# Reading a β-strand surface: what a small helical binder meets on a heme utilization protein

A phenylalanine lying open on a β-strand is an unusual thing for a soluble protein to show, and it is the landmark of this site. The target is a heme utilization protein, and the binder is a helical minibinder of 69 residues. The structures below, and every verdict of better, worse or unchanged, are computed estimates, not measurements.

Target sequence: MEATMIRQAAVVLAAVGSVMAAGMAQAASFDGNWSVLLTTSKGNCDKAYRFPVLVSGGRISYAGQSGATAQGGVNPSGQVSARFARGGDTLAASGRVKGDFGMGTWQSPTRECAGSWTAEKR

Starting binder sequence: SEELEELEKLVKEIKELYKKLNEKQSEEVIEKLFDILEKVKKRFPKELKAKVLEKYGLAELFSGFIENQ

Modelled complex:
């Protein structure tokens, strides 16, 4: 039992590594620093909120000064899927980037808010 | 002028598509928005774009669009 679990963990790590390398090489054209503007259309969240993100190897990370984290990425065709978290609050975003501009929608089940986002590469 | 009328028509269309985006996410709506925004970015003087976007309440949303070539 213990040896089988160790081998399964090693296989999973190797598979993840291979997939990540291929994805990163294909999505590098959108890499850089982005300024994201969230606009609320449903719920009582802030009307507008701007924050920075970093795209590196197609992966999105939060680049601001709060304790937020981000997961997700931008694929080579510019499709965006991301999830942000801070404490008990979560936000899911999707959309598209093209050149140095992006847009899409977001929703936060924990805040009961939703809206749209725009982004510009700096 | 013909240039101003064309720009106002495009910006009104941007405003309507952005409203649709906020009602329901749609890849078709996003693609149409990109097409029109790119057309406006490339075809009109910076000062005219800024004035018309401000007139229709879209300047904050698309400010990066106004300031890029």
């Amino acid at each position: 039992m213990e040896a089988t679990m160790i081998r399964q963990a090693a296989v999973v790590l190797a598979a993840v590594g291979s997939v990540m390398a291929a994805g990163m090489a294909q999505a590098a054209s959108f890499d850089g620093n982005w300024s994201v503007l969230l606009t609320t259309s449903k719920g009582n969240c802030d009307k507008a909120y701007r924050f920075p993100v970093l795209v590196s190897g197609g992966r999105i990370s939060y680049a601001g000064q709060s304790g937020a984290t981000a997961q997700g990425g931008v694929n080579p065709s510019g499709q965006v899927s991301a999830r942000f978290a801070r404490g008990g609050d979560t936000l899911a975003a999707s959309g598209r980037v093209k050149g140095d501009f992006g847009m899409g929608t977001w929703q936060s089940p924990t805040r009961e808010c939703a809206g749209s986002w725009t982004a510009e590469k700096r | 002028s013909e240039e101003l009328e064309e720009l106002e028509k495009l910006v009104k269309e941007i405003k309507e598509l952005y409203k649709k985006l906020n009602e329901k996410q749609s890849e078709e709506v996003i693609e149409k928005l990109f097409d029109i925004l790119e057309k406006v970015k490339k075809r009109f003087p910076k000062e005219l774009k800024a004035k018309v976007l401000e007139k229709y309440g879209l300047a904050e949303l698309f400010s990066g669009f106004i300031e890029n070539q």

The landmark is the target's F101. Close by on the target are M103, also greasy, and the positively charged R96 and K98. Toward the other side lie small polar residues, among them S41, S94, T105, S116 and T118. In the starting model, the binder's F34 covers the F101 and M103 area, its Y18 and N22 meet S116, and its Q25 reaches S94 and T105. Each step below changes the template, meaning the best design so far.

## Helix 1 and its loop, beside S116 and T105

Step 1. What happens with the mutation N22E? In the template, the binder's N22 sits on helix 1, resting against the target's S41 and hydrogen-bonding to S116.

Result: The mutation is predicted to be helpful, and E22 enters the template. E22 keeps the hydrogen bond to S116 and now also lies against that residue, while the binder's L21 newly reaches M103. A likely reason is that glutamate, longer than asparagine and negatively charged, engages the serine hydroxyl more fully.

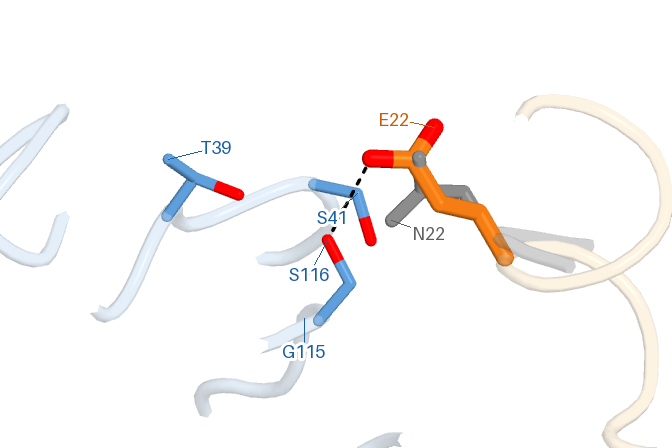
N22E beside the target's T39, S41, G115 and S116, with the old side chain in gray, the new one in orange and the target's residues in blue. Dashes in these pictures mark polar contacts in a single prediction; the discussion ignores those that don't recur across predictions.

Step 2. What do L21M and E27V do together? The binder's L21, on helix 1, touches the target's M103 and T105. Its E27, at helix 2, hydrogen-bonds to the target's Q79.

Result: The modelled interface improves again, and both mutations are carried forward. M21 lies against M103 and G104, while V27 has no lasting contact with the target. Methionine is long, flexible and apolar, which probably suits a surface that includes another methionine, but the two changes came together and their shares cannot be separated.

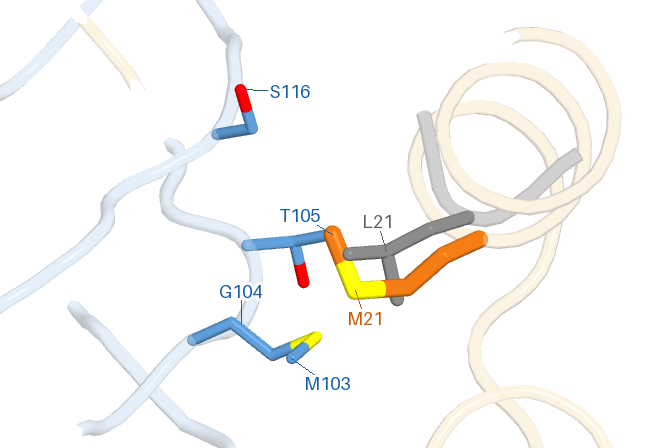
L21M beside the target's M103, G104, T105 and S116.

Step 3. How does the pair E22Q and Q25I fare? In the template, the binder's E22 hydrogen-bonds to S116 and rests against it. In the loop after helix 1, Q25 hydrogen-bonds to the side chains of S94 and T105 and to the backbone of S94.

Result: The pair is predicted to be strongly harmful, so the template stays as it was. Q22 keeps only faint contact with T39, S41 and S116, and I25 touches T105 without any hydrogen bond. Isoleucine cannot hydrogen-bond through its side chain, which probably costs something among these polar residues, though the loss belongs to the pair.

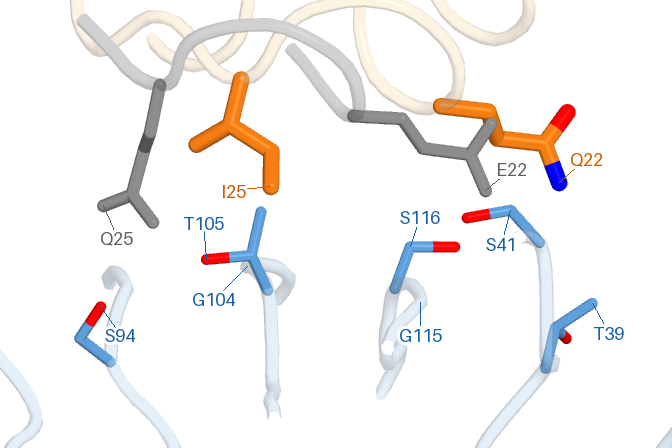
Q25I and E22Q beside the target's T39, S41, S94, G104, T105, G115 and S116.

## Helix 4, beside F101 and L37

Step 4. Can a small polar residue stand in at position 62, through F62T? The binder's F62, on helix 4, lies against the target's F101.

Result: The modelled interface deteriorates badly, and F62 is kept. T62 makes no lasting contact with the target, and the binder's Y18 also loses its contacts with S116. Threonine is probably too small and too polar to replace an aromatic ring beside F101.

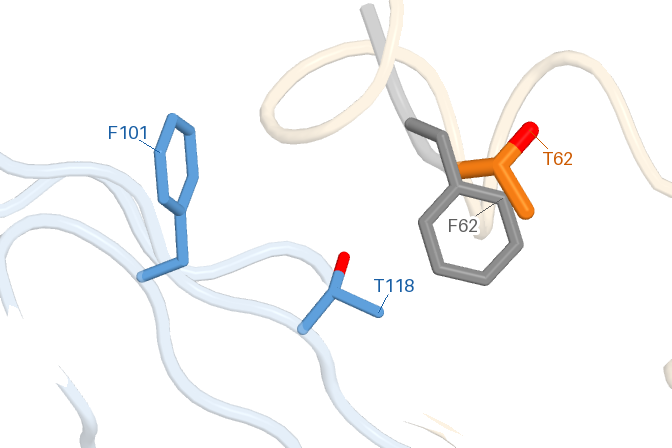
F62T beside the target's F101 and T118.

Step 5. What follows from K49T with E60M? The binder's K49, on helix 3, has no lasting contact with the target. Its E60, on helix 4, lies against the target's L37.

Result: This pair is predicted to be helpful, and both mutations join the template. M60 covers the target's L37 and A48, and T49 still touches nothing steadily. An apolar side chain is a more natural neighbor for leucine and alanine than a charged one, which may outweigh two hydrogen bonds lost elsewhere on helix 4. E60M has the clearer link to the interface, but it was not tried alone.

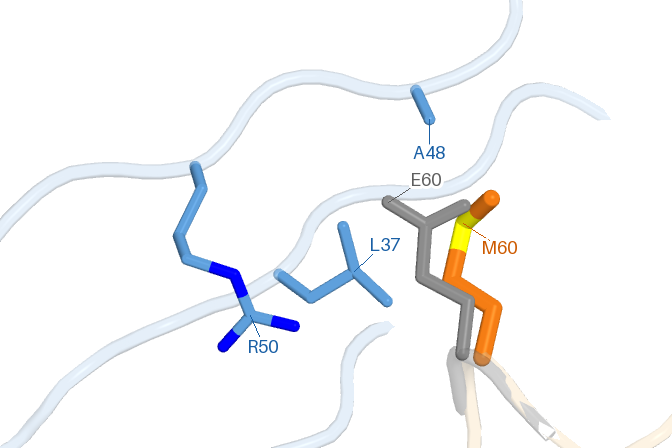
E60M beside the target's L37, A48 and R50.

Step 6. What if two greasy residues shrink at once, through I30A and F65T? The binder's I30, on helix 2, touches the target's M103, and its F65, on helix 4, touches F101.

Result: The change is predicted to be very harmful, and the template is unchanged. The model no longer places the binder reliably, so no new contacts can be read. Both replacements are smaller, and losing apolar surface is a plausible cause, but the pair does not show which one matters more.

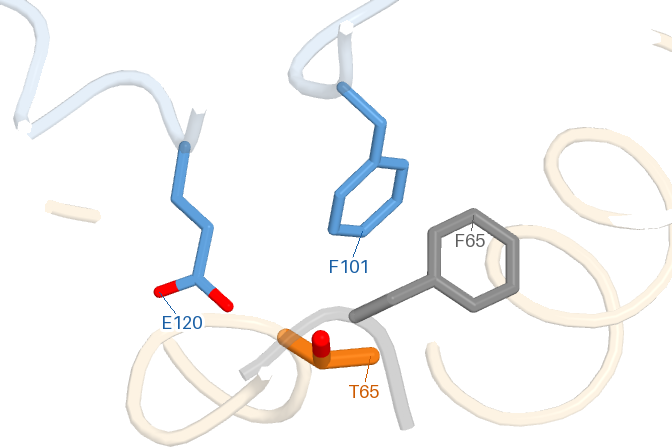
F65T beside the target's F101 and E120.

## Between the serine side and the M103 strand

Step 7. What does E22Q do when paired with Q25G? The binder's E22 holds S116, and its Q25 hydrogen-bonds to S94 and T105.

Result: The modelled interface deteriorates, and the template stands. Q22 now leans on S41 with no hydrogen bond to S116, while G25 just grazes T105. Glycine has no side chain with which to replace the lost hydrogen bonds, a likely part of the cost.

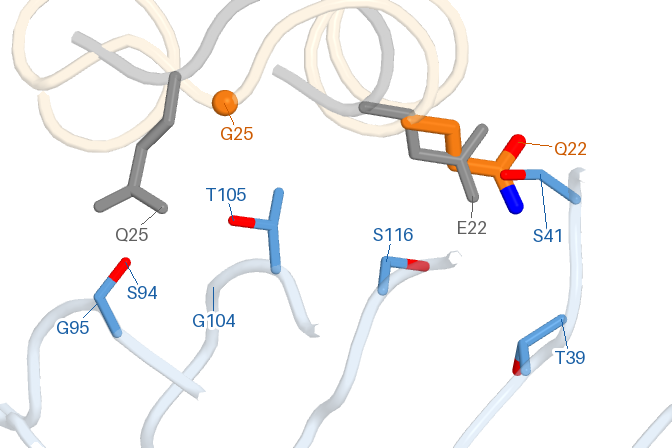
E22Q and Q25G beside the target's T39, S41, S94, G95, G104, T105 and S116.

Step 8. How do I30T and F65K behave together? The residues they replace touch M103 and F101 of the target, respectively.

Result: The pair is predicted to be severely harmful and is not kept. T30 has only slight contact with R96, and K65 has no lasting contact at all. Polar or charged side chains are probably poor partners for M103 and F101. Q25 also loses hydrogen bonds, so the damage is not confined to the two mutated positions.

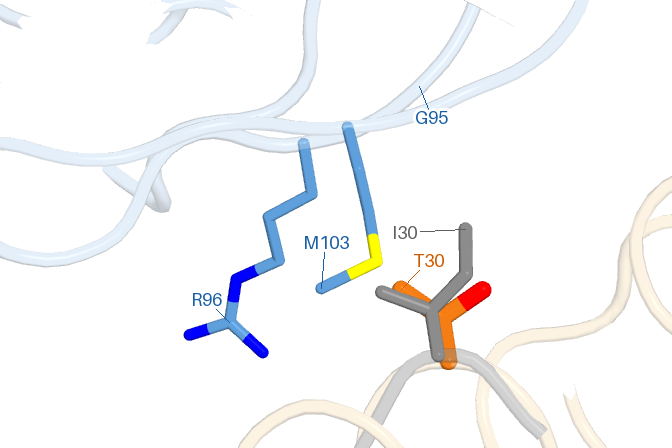
I30T beside the target's G95, R96 and M103.

Step 9. Does the binder's L37 matter, as L37A asks? This helix 2 residue, not to be confused with the target's own L37, makes only light contact with F101 and M103.

Result: Trimming it is predicted to be highly harmful, and leucine stays. A37 has no lasting contact with the target, and the binder's I30 loses its hold on M103. Less apolar bulk may be the cause, but such light contacts do not fully explain so large a drop.

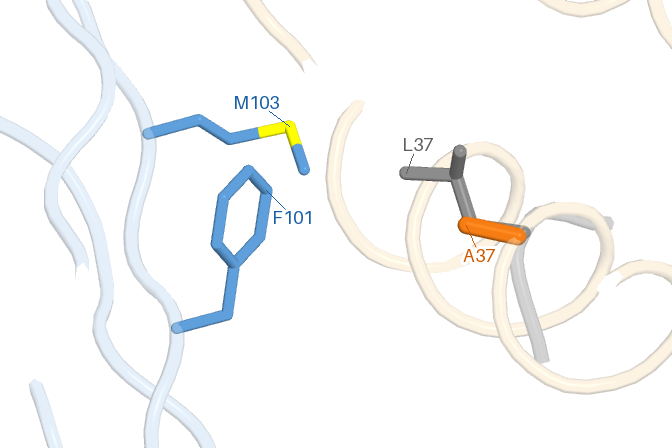
L37A beside the target's F101 and M103.

Step 10. What comes of I30V together with E31R? The binder's I30 lies against M103, and its neighbor E31 forms a salt bridge with the target's R96.

Result: The modelled interface is much worse, and neither mutation is carried forward. V30 sits against R96 instead of M103, and R31 has only a weak contact with R96. Setting one arginine beside another replaces attraction with repulsion, a likely contributor, although the valine changed at the same time.

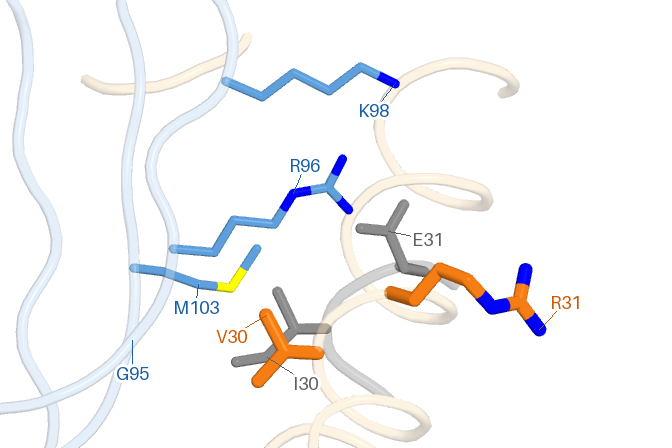
I30V and E31R beside the target's G95, R96, K98 and M103.

## The aromatic and charged core around F101 and R96

Step 11. Are close relatives accepted, in I30L with F65Y? The residues they replace touch M103 and F101, respectively.

Result: The pair is predicted to be harmless, with no clear gain, so the template is left alone. L30 still covers M103 and Y65 still covers F101, though E31 loses its salt bridge with R96. Leucine keeps the apolar character and tyrosine keeps the ring, which probably explains the near-even outcome.

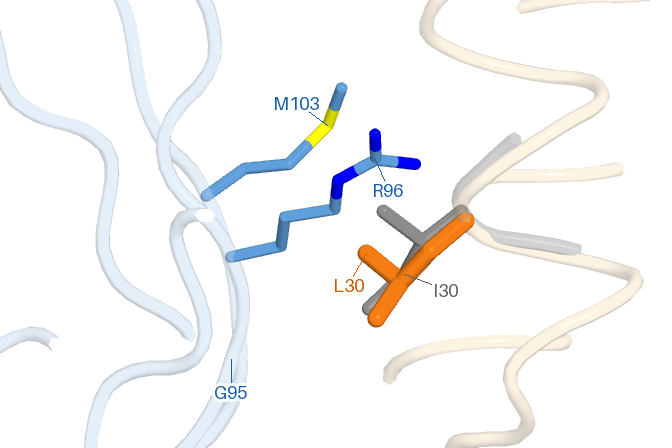
I30L beside the target's G95, R96 and M103.

Step 12. What do E31D and F34W do? The binder's E31 pairs with R96, while F34, also on helix 2, covers R96, K98, F101 and M103.

Result: The combination is predicted to be harmful, and the template remains. D31 keeps the salt bridge, and W34 still covers K98, F101 and M103 but not R96. I30 loses M103 as well. Tryptophan's larger ring system may fit less well here, though the aspartate cannot be cleared of blame.

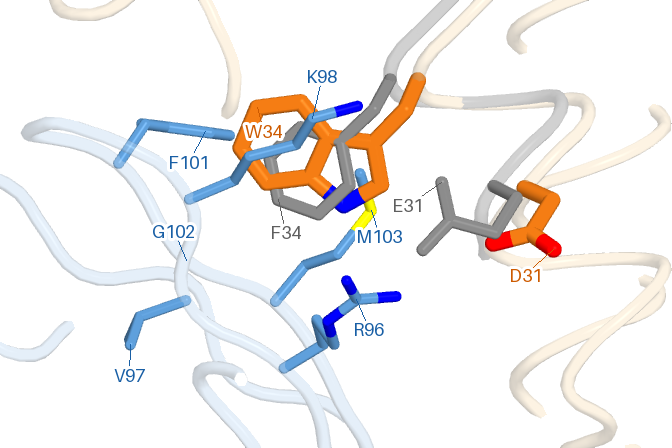
F34W and E31D beside the target's R96, V97, K98, F101, G102 and M103.

## Single positions on helix 1 and helix 4

Step 13. Could a large ring serve at position 22, through E22Y? The glutamate hydrogen-bonds to S116 and rests against it.

Result: The modelled interface deteriorates sharply, and E22 stays. Y22 lies against S41, A114 and G115, without the bond to S116, and Q25 loses its hydrogen bonds to S94. The bulk of the ring probably disturbs this polar corner more than its new contacts repay.

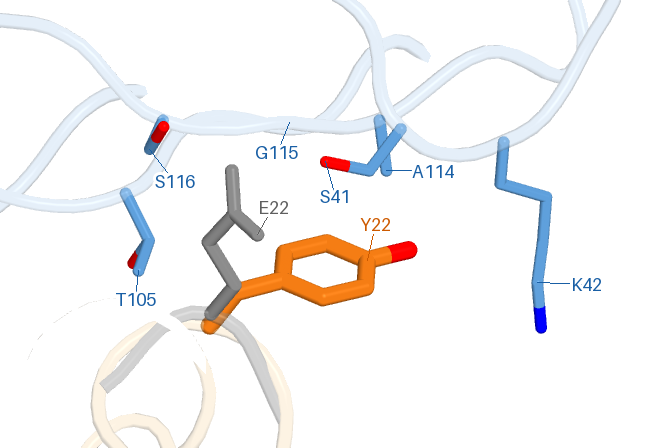
E22Y beside the target's S41, K42, T105, A114, G115 and S116.

Step 14. What does F65S show with no other mutation beside it? The binder's F65 lies against F101.

Result: This one is predicted to be harmful, and phenylalanine is retained. S65 has no lasting contact with the target, and M60 loses the target's L37. Serine is small and polar, so it probably cannot replace the ring's apolar cover.

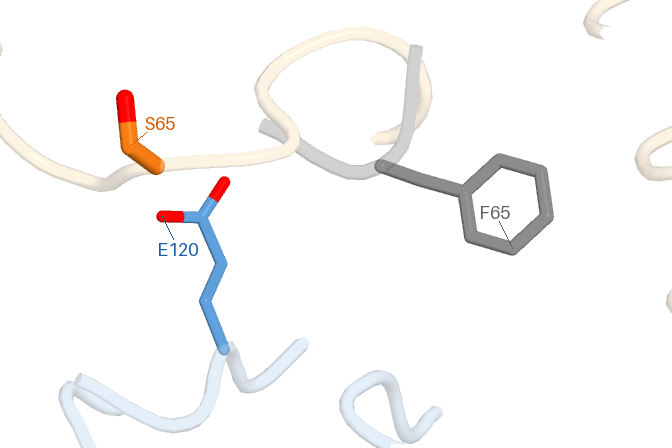
F65S beside the target's E120, with the old binder laid onto the new pose.

Step 15. How much rests on one hydroxyl group, removed by Y18F? The binder's Y18 hydrogen-bonds to S116 and lies against S116 and T118.

Result: The modelled interface deteriorates, and tyrosine stays. F18 keeps both packing contacts and loses only the hydrogen bond. Because the rest of the contact is preserved, the missing hydroxyl is the likely reason.

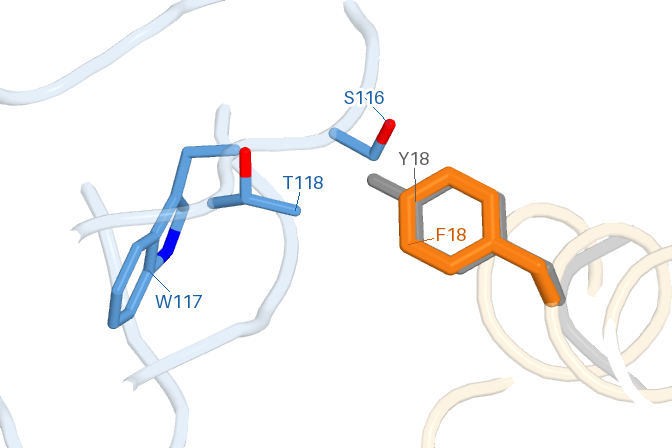
Y18F beside the target's S116, W117 and T118.

Step 16. Can position 21 be small and polar, as in M21S? The methionine covers M103 and G104.

Result: The mutation is predicted to be very harmful and is set aside. S21 has only a trace of contact with T105, and Q25 loses its bond to the backbone of S94. Serine is probably too short and polar to cover M103.

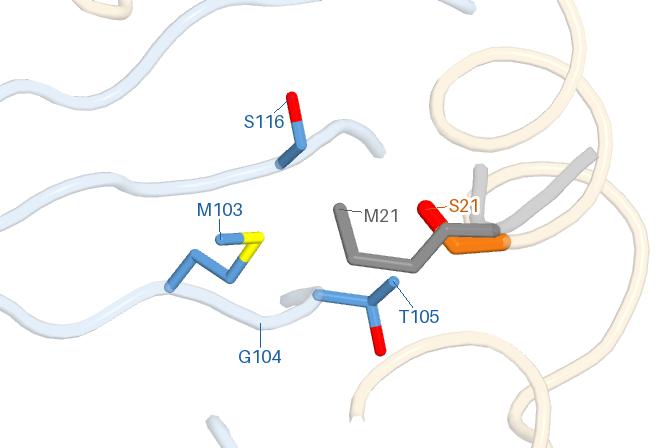
M21S beside the target's M103, G104, T105 and S116.

## The design that stands at the end

The best design is the template left by step 5. It carries N22E, L21M, E27V, K49T and E60M, and it is predicted to be far better than the start.

Final binder sequence: SEELEELEKLVKEIKELYKKMEEKQSVEVIEKLFDILEKVKKRFPKELTAKVLEKYGLAMLFSGFIENQ

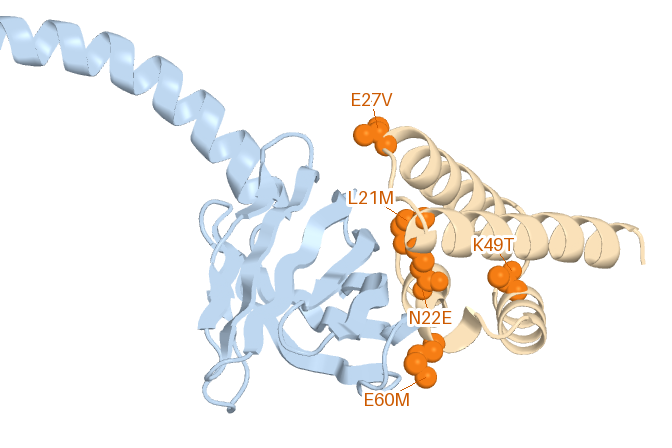
The whole final complex, with the target in pale blue, the binder in pale orange and the side chains that differ from the start as orange spheres.

## What this target wants from a binder

The predictions favor an apolar, partly aromatic center. F62 and F65 cover the target's F101, and F34 spans F101, M103 and the charged residues beside them. Position 65 seems to accept tyrosine but not serine. At position 30, isoleucine or leucine keeps M103 covered; smaller or polar choices do badly, though always alongside a second mutation. The binder's L37 also matters, for reasons its contacts only partly show.

Around that center, the predictions favor specific polar partners. Y18 needs its hydroxyl for S116, and E22 suits the same serine better than asparagine or tyrosine does. Glutamine there also looks poor, but it was only tried with a changed Q25. That Q25 appears useful for its hydrogen bonds to S94 and T105. An acidic residue at position 31 suits R96, while arginine is a doubtful choice.

At the edges, methionine is favored at position 21 against M103 and, more tentatively, at position 60 against the target's L37 and A48. What to avoid is small or polar side chains facing F101 and M103, positive charge facing R96, and bulky or apolar replacements where the serines and T105 offer hydrogen bonds.